Interviewer: The target is a DUF4130 domain-containing protein from Bacillota: MNSSVYFKYDGTFEGLMTAIFEKYGELEQIHIVCEKEQMNFLLTENFIKTDEEKAERVLRGLKKSFGVDFIRRVMYVFSTPFETKEDVIAKTVKGMFLYGKGFLFSDNETPTEFRRLSKRVGSENHSYKGLLRFRELEGGILFAEFKPENDILMFLATHFIRRLPKEKFVIADTARKKCVFYSDGQAEFMEIDSLSLKDSDSEEFFKEAWKKFYKTVAIDERRNEKLMISNMPKRYWEFLPERED

The starting minibinder is: MLTPDERRRFARRFRRLLRRYRRRWGRRARTREGLIEIFELLLSDATSVSELFQTFFLFNAEFGVFD

Structure prediction before any mutation:
Amino acid sequence: MNSSVYFKYDGTFEGLMTAIFEKYGELEQIHIVCEKEQMNFLLTENFIKTDEEKAERVLRGLKKSFGVDFIRRVMYVFSTPFETKEDVIAKTVKGMFLYGKGFLFSDNETPTEFRRLSKRVGSENHSYKGLLRFRELEGGILFAEFKPENDILMFLATHFIRRLPKEKFVIADTARKKCVFYSDGQAEFMEIDSLSLKDSDSEEFFKEAWKKFYKTVAIDERRNEKLMISNMPKRYWEFLPERED
Amino acid sequence: MLTPDERRRFARRFRRLLRRYRRRWGRRARTREGLIEIFELLLSDATSVSELFQTFFLFNAEFGVFD
């Protein structure tokens, strides 16, 4: 087993789940790698095309066999920039199906790395709950930016939505050029490049991005359904998008 | 990746189901174990990985169960 066979995927979570489905029988003999421009011509025969149905089958299996907390751990490990995270995830999953749930906590090097990566992500997320600094932009919008090692923006956002439910805020991951906008119980995740704004200093850039966000998530009073809203506690309104019925 | 309209539709369905399950669970909906049971049912309604992430996001933003 001295030669390595590499299979490329598109870098998405769905793509990794698809790769686990398609290559399950040979996960110990291959490497799953994210497609990179420099390697496209070398690996074109070994490309795993994302298939949503196959990805769903894997996730249903993980949920049924190991529970939703394990899926969260997989999401955590997937958020790391660790070069071989795909193989760590895939081999841990296969080992758990072959040897049972206890494989996750065995002394095998693969689940040991899985647990280490998962803990590292959780620890960073926890640290930023206390370390993230907001400053006030014009209009009372709170703005924070950070450069995390792991892709924790989604996880961190849930904390601040709960802590600052009545605030308007933006949190930006400058390493990945993506952000979350929150106002009035609604949150939107956006990639900075997809905002179609000219580069400027960060304050003016996010002020303009906020205007686009607000137009997207503005309360649609024409579509507000009073019966549904009147039956909900106000706490749940803060996290609900526009109602259609 | 869900479009803004798809996200809004999903969130409305999520809220409707969450309210129904919280009523059905009664006092158990105030325990961690009961909330995890409700979360598992909400995940069974997700039809894509994007909806799975959205389910996790909305549920943890509401309850903080996975903090």

Designer: Every structure and binding change here is a computed prediction, not a measurement.

Interviewer: How would you categorise the binder mutations S50Q and F56I together: affinity-enhancing, reducing or neutral?

Designer: Strongly affinity-reducing, as predicted. In the starting binder's third helix, F56 rests against target R72 and M75, while S50 only grazes target E14. The variant has no reliable pose. Losing the aromatic ring is a plausible cause, but the two effects cannot be separated. The start remains the baseline.

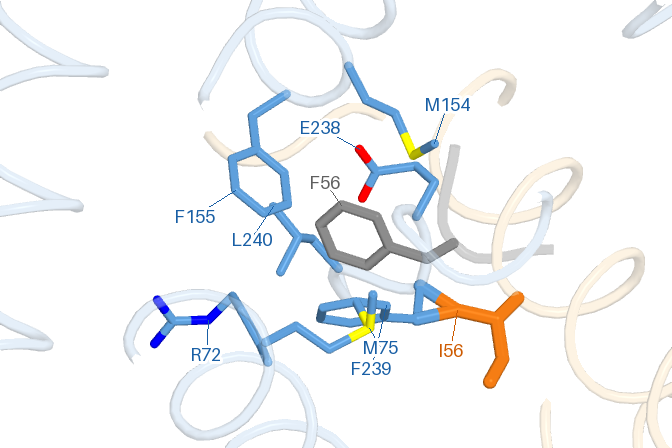
F56I is shown with the old side chain gray, the new one orange, and target residues including R72 and M75 blue. The close-ups each come from a single predicted structure, whose polar contacts are dashed; the text counts only contacts that most of the models share.

Interviewer: Is L52W a good or bad idea for binding?

Designer: Good: predicted affinity rises sharply. Leucine in helix 3 reaches only target L59, whereas tryptophan also meets K63 and I71. Its broad ring probably covers nonpolar surface that leucine leaves open, including the lysine's hydrocarbon stem. This becomes the baseline.

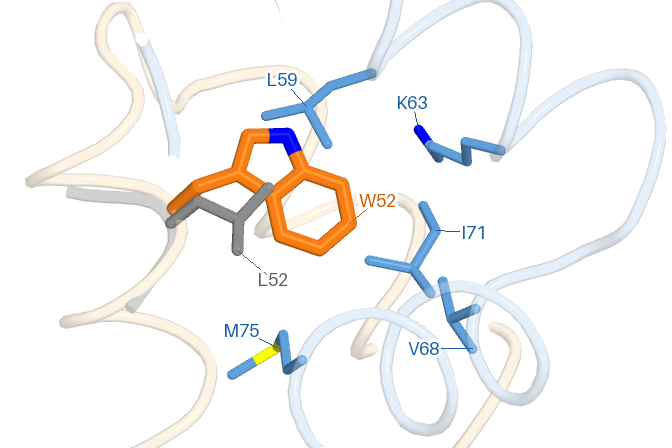
L52W is shown with target L59, K63 and I71.

Interviewer: Summarise what G64W does to binding.

Designer: Greatly reduced binding is predicted. This loop glycine lies just within reach of target R162, and with tryptophan the binder cannot be placed confidently. The loop may need glycine's small size or its unusual backbone freedom.

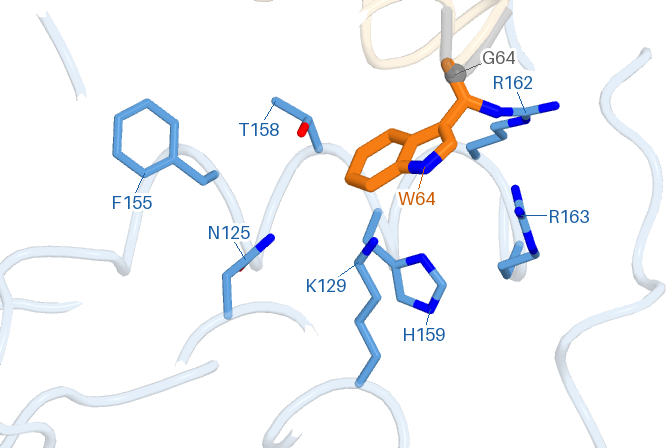
G64W is shown with target K129, T158 and R162.

Interviewer: How does R22I stack up against the baseline?

Designer: Roughly level in predicted binding. R22, in helix 1, has no consistent partner, while isoleucine touches target Y236. The binder shifts, and its R12 pairs with target E225. These new contacts bring no clear benefit, so R22 stays.

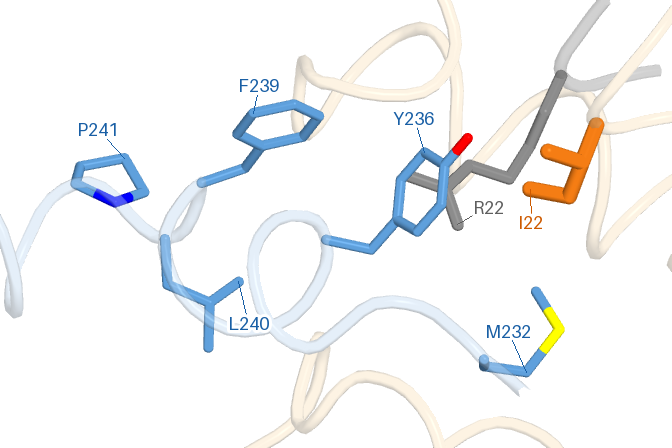
R22I is shown with target M232, Y236 and F239.

Interviewer: Could A61L weaken the interaction?

Designer: Yes, it is predicted to weaken it severely. A61 tucks helix 3 against target T158 and I161, and the variant yields no trustworthy pose. The space probably suits a methyl group and little more.

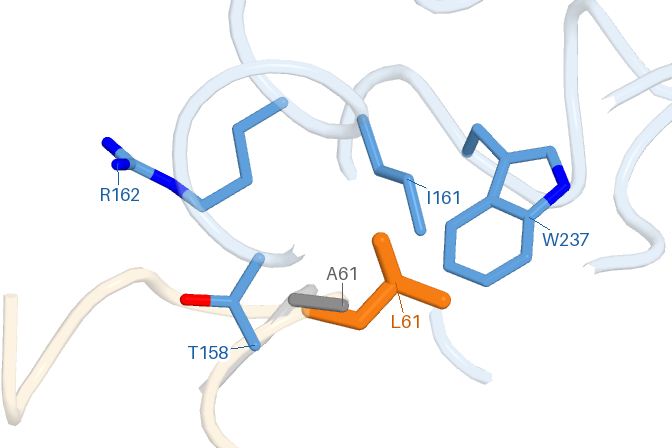
A61L, laid onto the earlier design's pose, is shown with target T158, I161 and R162.

Interviewer: Briefly, what is the expected effect of D5R with S44D?

Designer: They are expected to enhance binding. In helix 2, S44 hardly reaches target K63, but aspartate forms salt bridges with both R60 and K63. In helix 1, D5R removes a negative charge near target D220, though the arginine finds no steady partner. Added attraction, relieved repulsion or both could be responsible. Both mutations join the baseline.

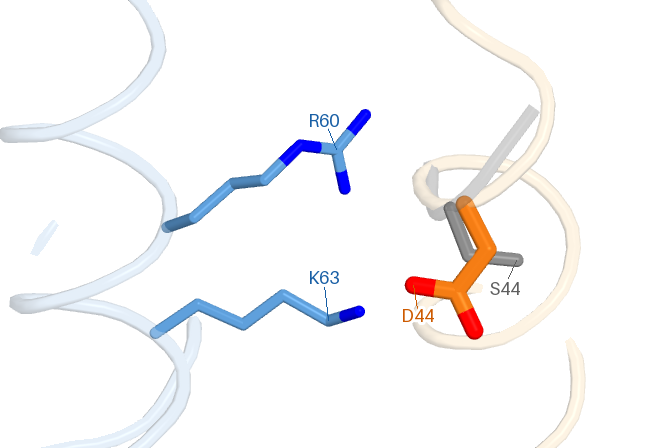
S44D is shown with target R60 and K63.

Interviewer: Which category does I36R fall into?

Designer: Affinity-reducing, by prediction. I36 in helix 2 lies against target V68. Arginine instead pairs with target D69, while binder R32 loses its own bridge to that residue. The variant seems to give up hydrophobic packing merely to exchange one salt bridge for another.

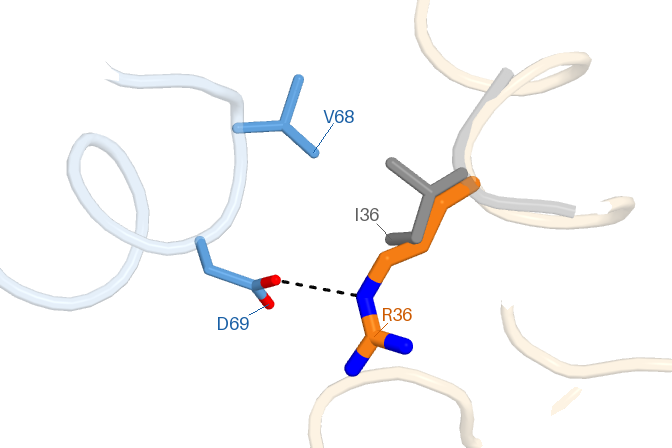
I36R is shown with target V68 and D69.

Interviewer: W52Y plus F53N: good idea or bad?

Designer: Bad; modelled binding drops. Tyrosine keeps target L59 but loses tryptophan's contacts with R60, K63 and I71. F53 nestles against target F13, M75 and M154, whereas asparagine only skims the first two. Both mutations shrink the nonpolar contact, so either could contribute.

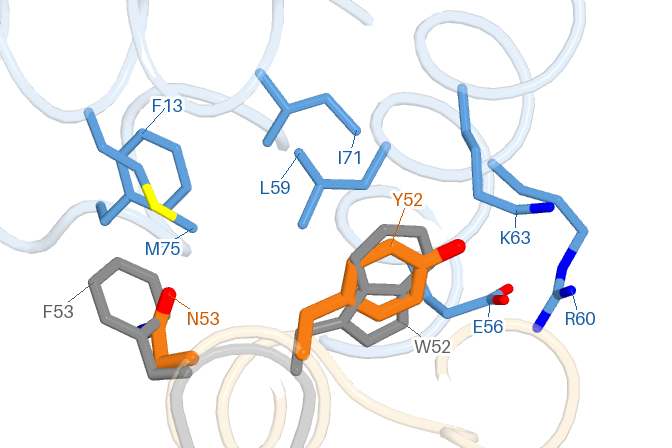
W52Y and F53N are shown with target F13, L59, K63, I71 and M75.

Interviewer: Sum up A61L on the present baseline.

Designer: Much weaker predicted binding again. This time there is a pose: leucine keeps target I161 and gains a backbone hydrogen bond with R162, but loses T158. Binder F57 loses target A157 and I161, and binder D67 loses its bridge to target R162. That fits a larger side chain prying its neighbours away.

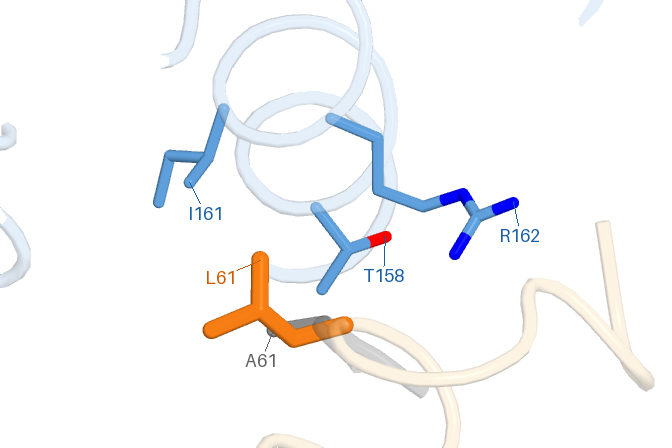
A61L is shown with target T158, I161 and R162.

Interviewer: Where does P4L stand against the baseline?

Designer: About level, the prediction says. Proline, early in helix 1, touches target E188; leucine meets target L240 instead, in a shifted pose. One contact apparently substitutes for the other, and the mutation is not kept.

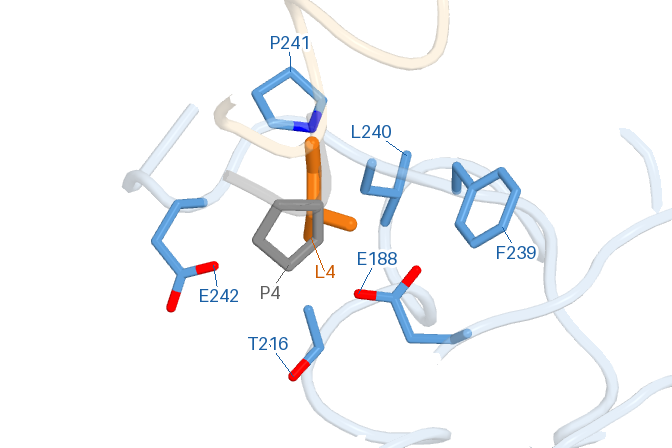
P4L is shown with target E188 and L240.

Interviewer: Might N60H loosen the interaction?

Designer: Yes, weaker binding is expected. N60 in helix 3 both touches and hydrogen-bonds to target T158. Histidine stays in contact but loses that bond, gaining a backbone one with target R162. Binder R32, I36 and F57 also lose contacts, although L43 and F66 gain some. Asparagine's compact amide seems the better match for the threonine.

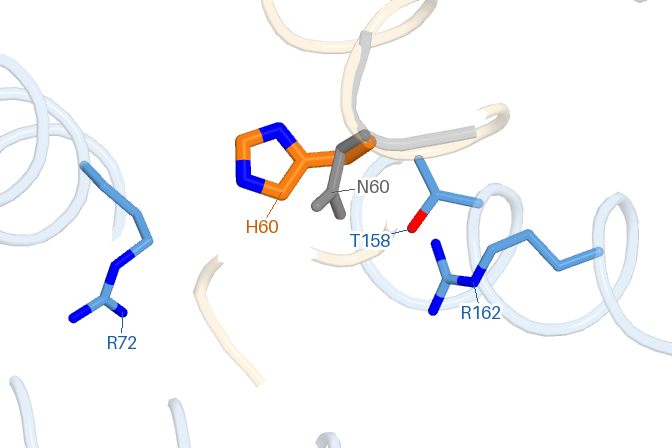
N60H is shown with target R72, T158 and R162.

Interviewer: In short, what should A46H do?

Designer: It is expected to diminish binding. A46, in the loop before helix 3, makes a backbone hydrogen bond with target R60, while histidine only brushes target E56. The binder shifts, and although its D45 picks up target R60, its D44 loses the bridge to target K63. The extra bulk may unseat this loop.

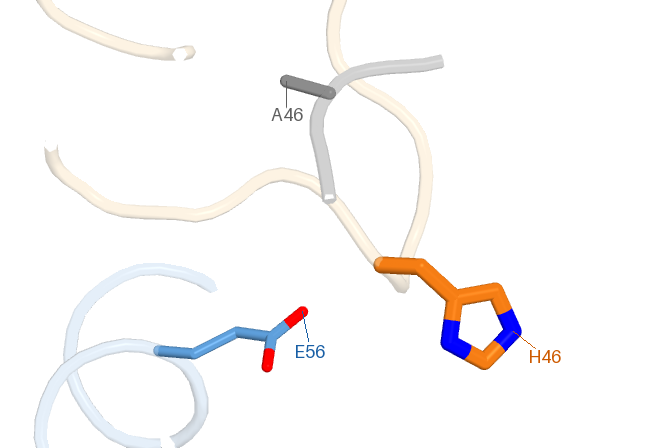
A46H is shown with target E56, the old binder laid onto the new pose.

Interviewer: Is R7Q enhancing, reducing or neutral?

Designer: Affinity-enhancing, as computed. R7 in helix 1 forms a salt bridge with target E188. Glutamine instead lies against target F189 and hydrogen-bonds to its backbone. Binder R8 now leans on target E188, and binder M1 on target F189 and M190. A closer fit along this strand may outweigh losses elsewhere, including binder D67's bridge to target K129. R7Q enters the baseline.

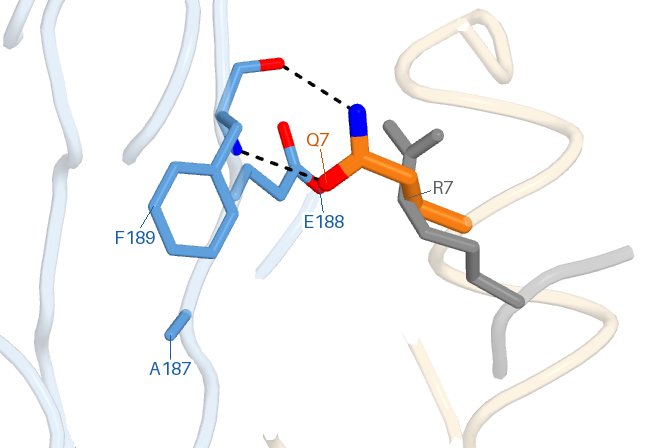
R7Q is shown with target A187, E188 and F189.

Interviewer: Is V49Y a good move or a bad one?

Designer: Bad; predicted binding falls steeply. V49, at the start of helix 3, sits among target F13, E14, E52 and L59. Tyrosine keeps the backbone bond to E52 but packs against only F13 and E14, and binder F53 loses target F13 and M75. The ring is probably too large for the site.

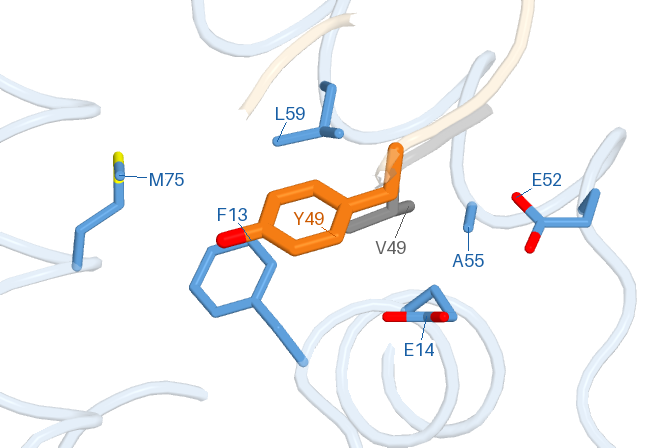
V49Y is shown with target F13, E14, E52 and L59.

Interviewer: What is the consequence of L43D with A46H?

Designer: Greatly reduced binding is predicted, with no dependable pose. In the baseline, L43 in helix 2 rests on target K63, and A46's backbone bonds to target R60. A46H alone is unfavourable on an earlier baseline. Replacing leucine's nonpolar contact with a charge may add to the damage, but L43D is not tested alone.

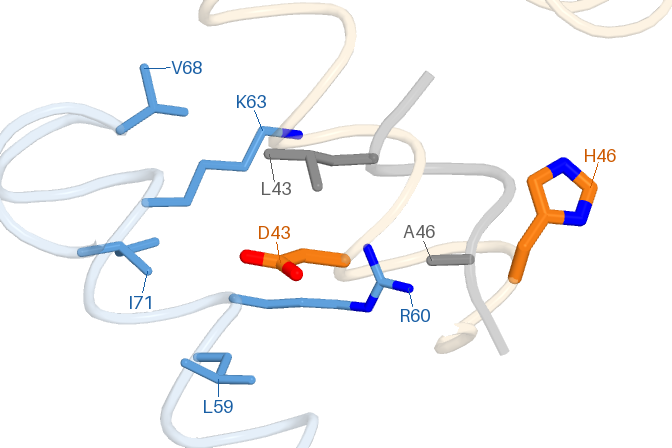
L43D and A46H, laid onto the earlier design's pose, are shown with target R60, K63 and V68.

Interviewer: How does R8Y compare with the baseline?

Designer: Roughly level in modelled binding. R8 pairs with target E188 and touches T216, whereas tyrosine lies on target Q186. The contacts do not make clear why losing the salt bridge costs so little. R8 stays.

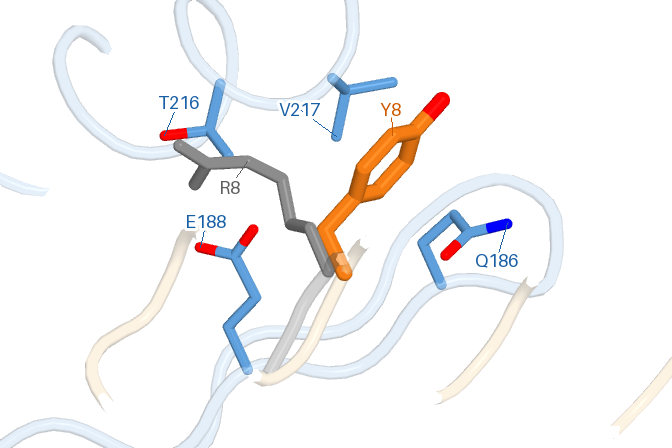
R8Y is shown with target Q186, E188 and T216.

Interviewer: Which design comes out best overall?

Designer: The one carrying D5R, R7Q, S44D and L52W, predicted to bind far better than the start: MLTPREQRRFARRFRRLLRRYRRRWGRRARTREGLIEIFELLLDDATSVSEWFQTFFLFNAEFGVFD

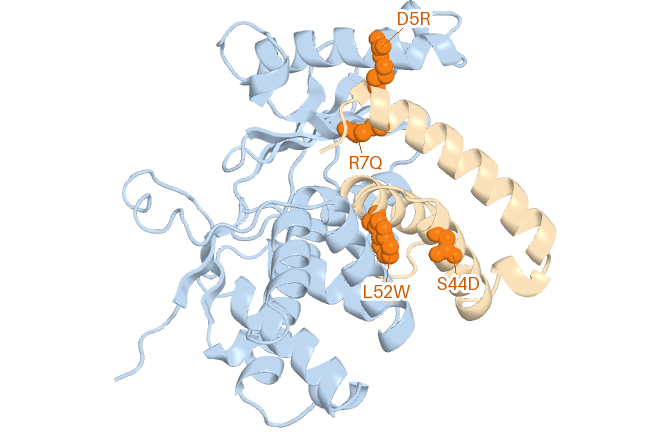
The whole final complex is shown with the target pale blue, the binder pale orange and the side chains that differ from the start as orange spheres.

Interviewer: What does this target want from a binder?

Designer: The predictions favour a largely hydrophobic face on helix 3. Tryptophan at 52 covers target L59, K63 and I71, while phenylalanines at 53, 56 and 57 span target F13, M75, M154 and I161. The evidence for F53 and F56 comes from paired mutations, and for F57 from contacts alone. Helix 2 adds nonpolar packing through I36 and L43.

Around that core, they favour well-placed polar groups: asparagine at 60 for target T158, glutamine at 7 for the backbone of target F189, and, judged as a pair, aspartate at 44 beside target R60 and K63 with no negative charge at 5. The mutations tried at 4, 8 and 22 make little difference.

They disfavour shrinking the aromatic core, trading its neighbouring nonpolar contacts for charges, and adding bulk at binder A46, V49, A61 or G64, where small residues appear to let the rest of the interface settle.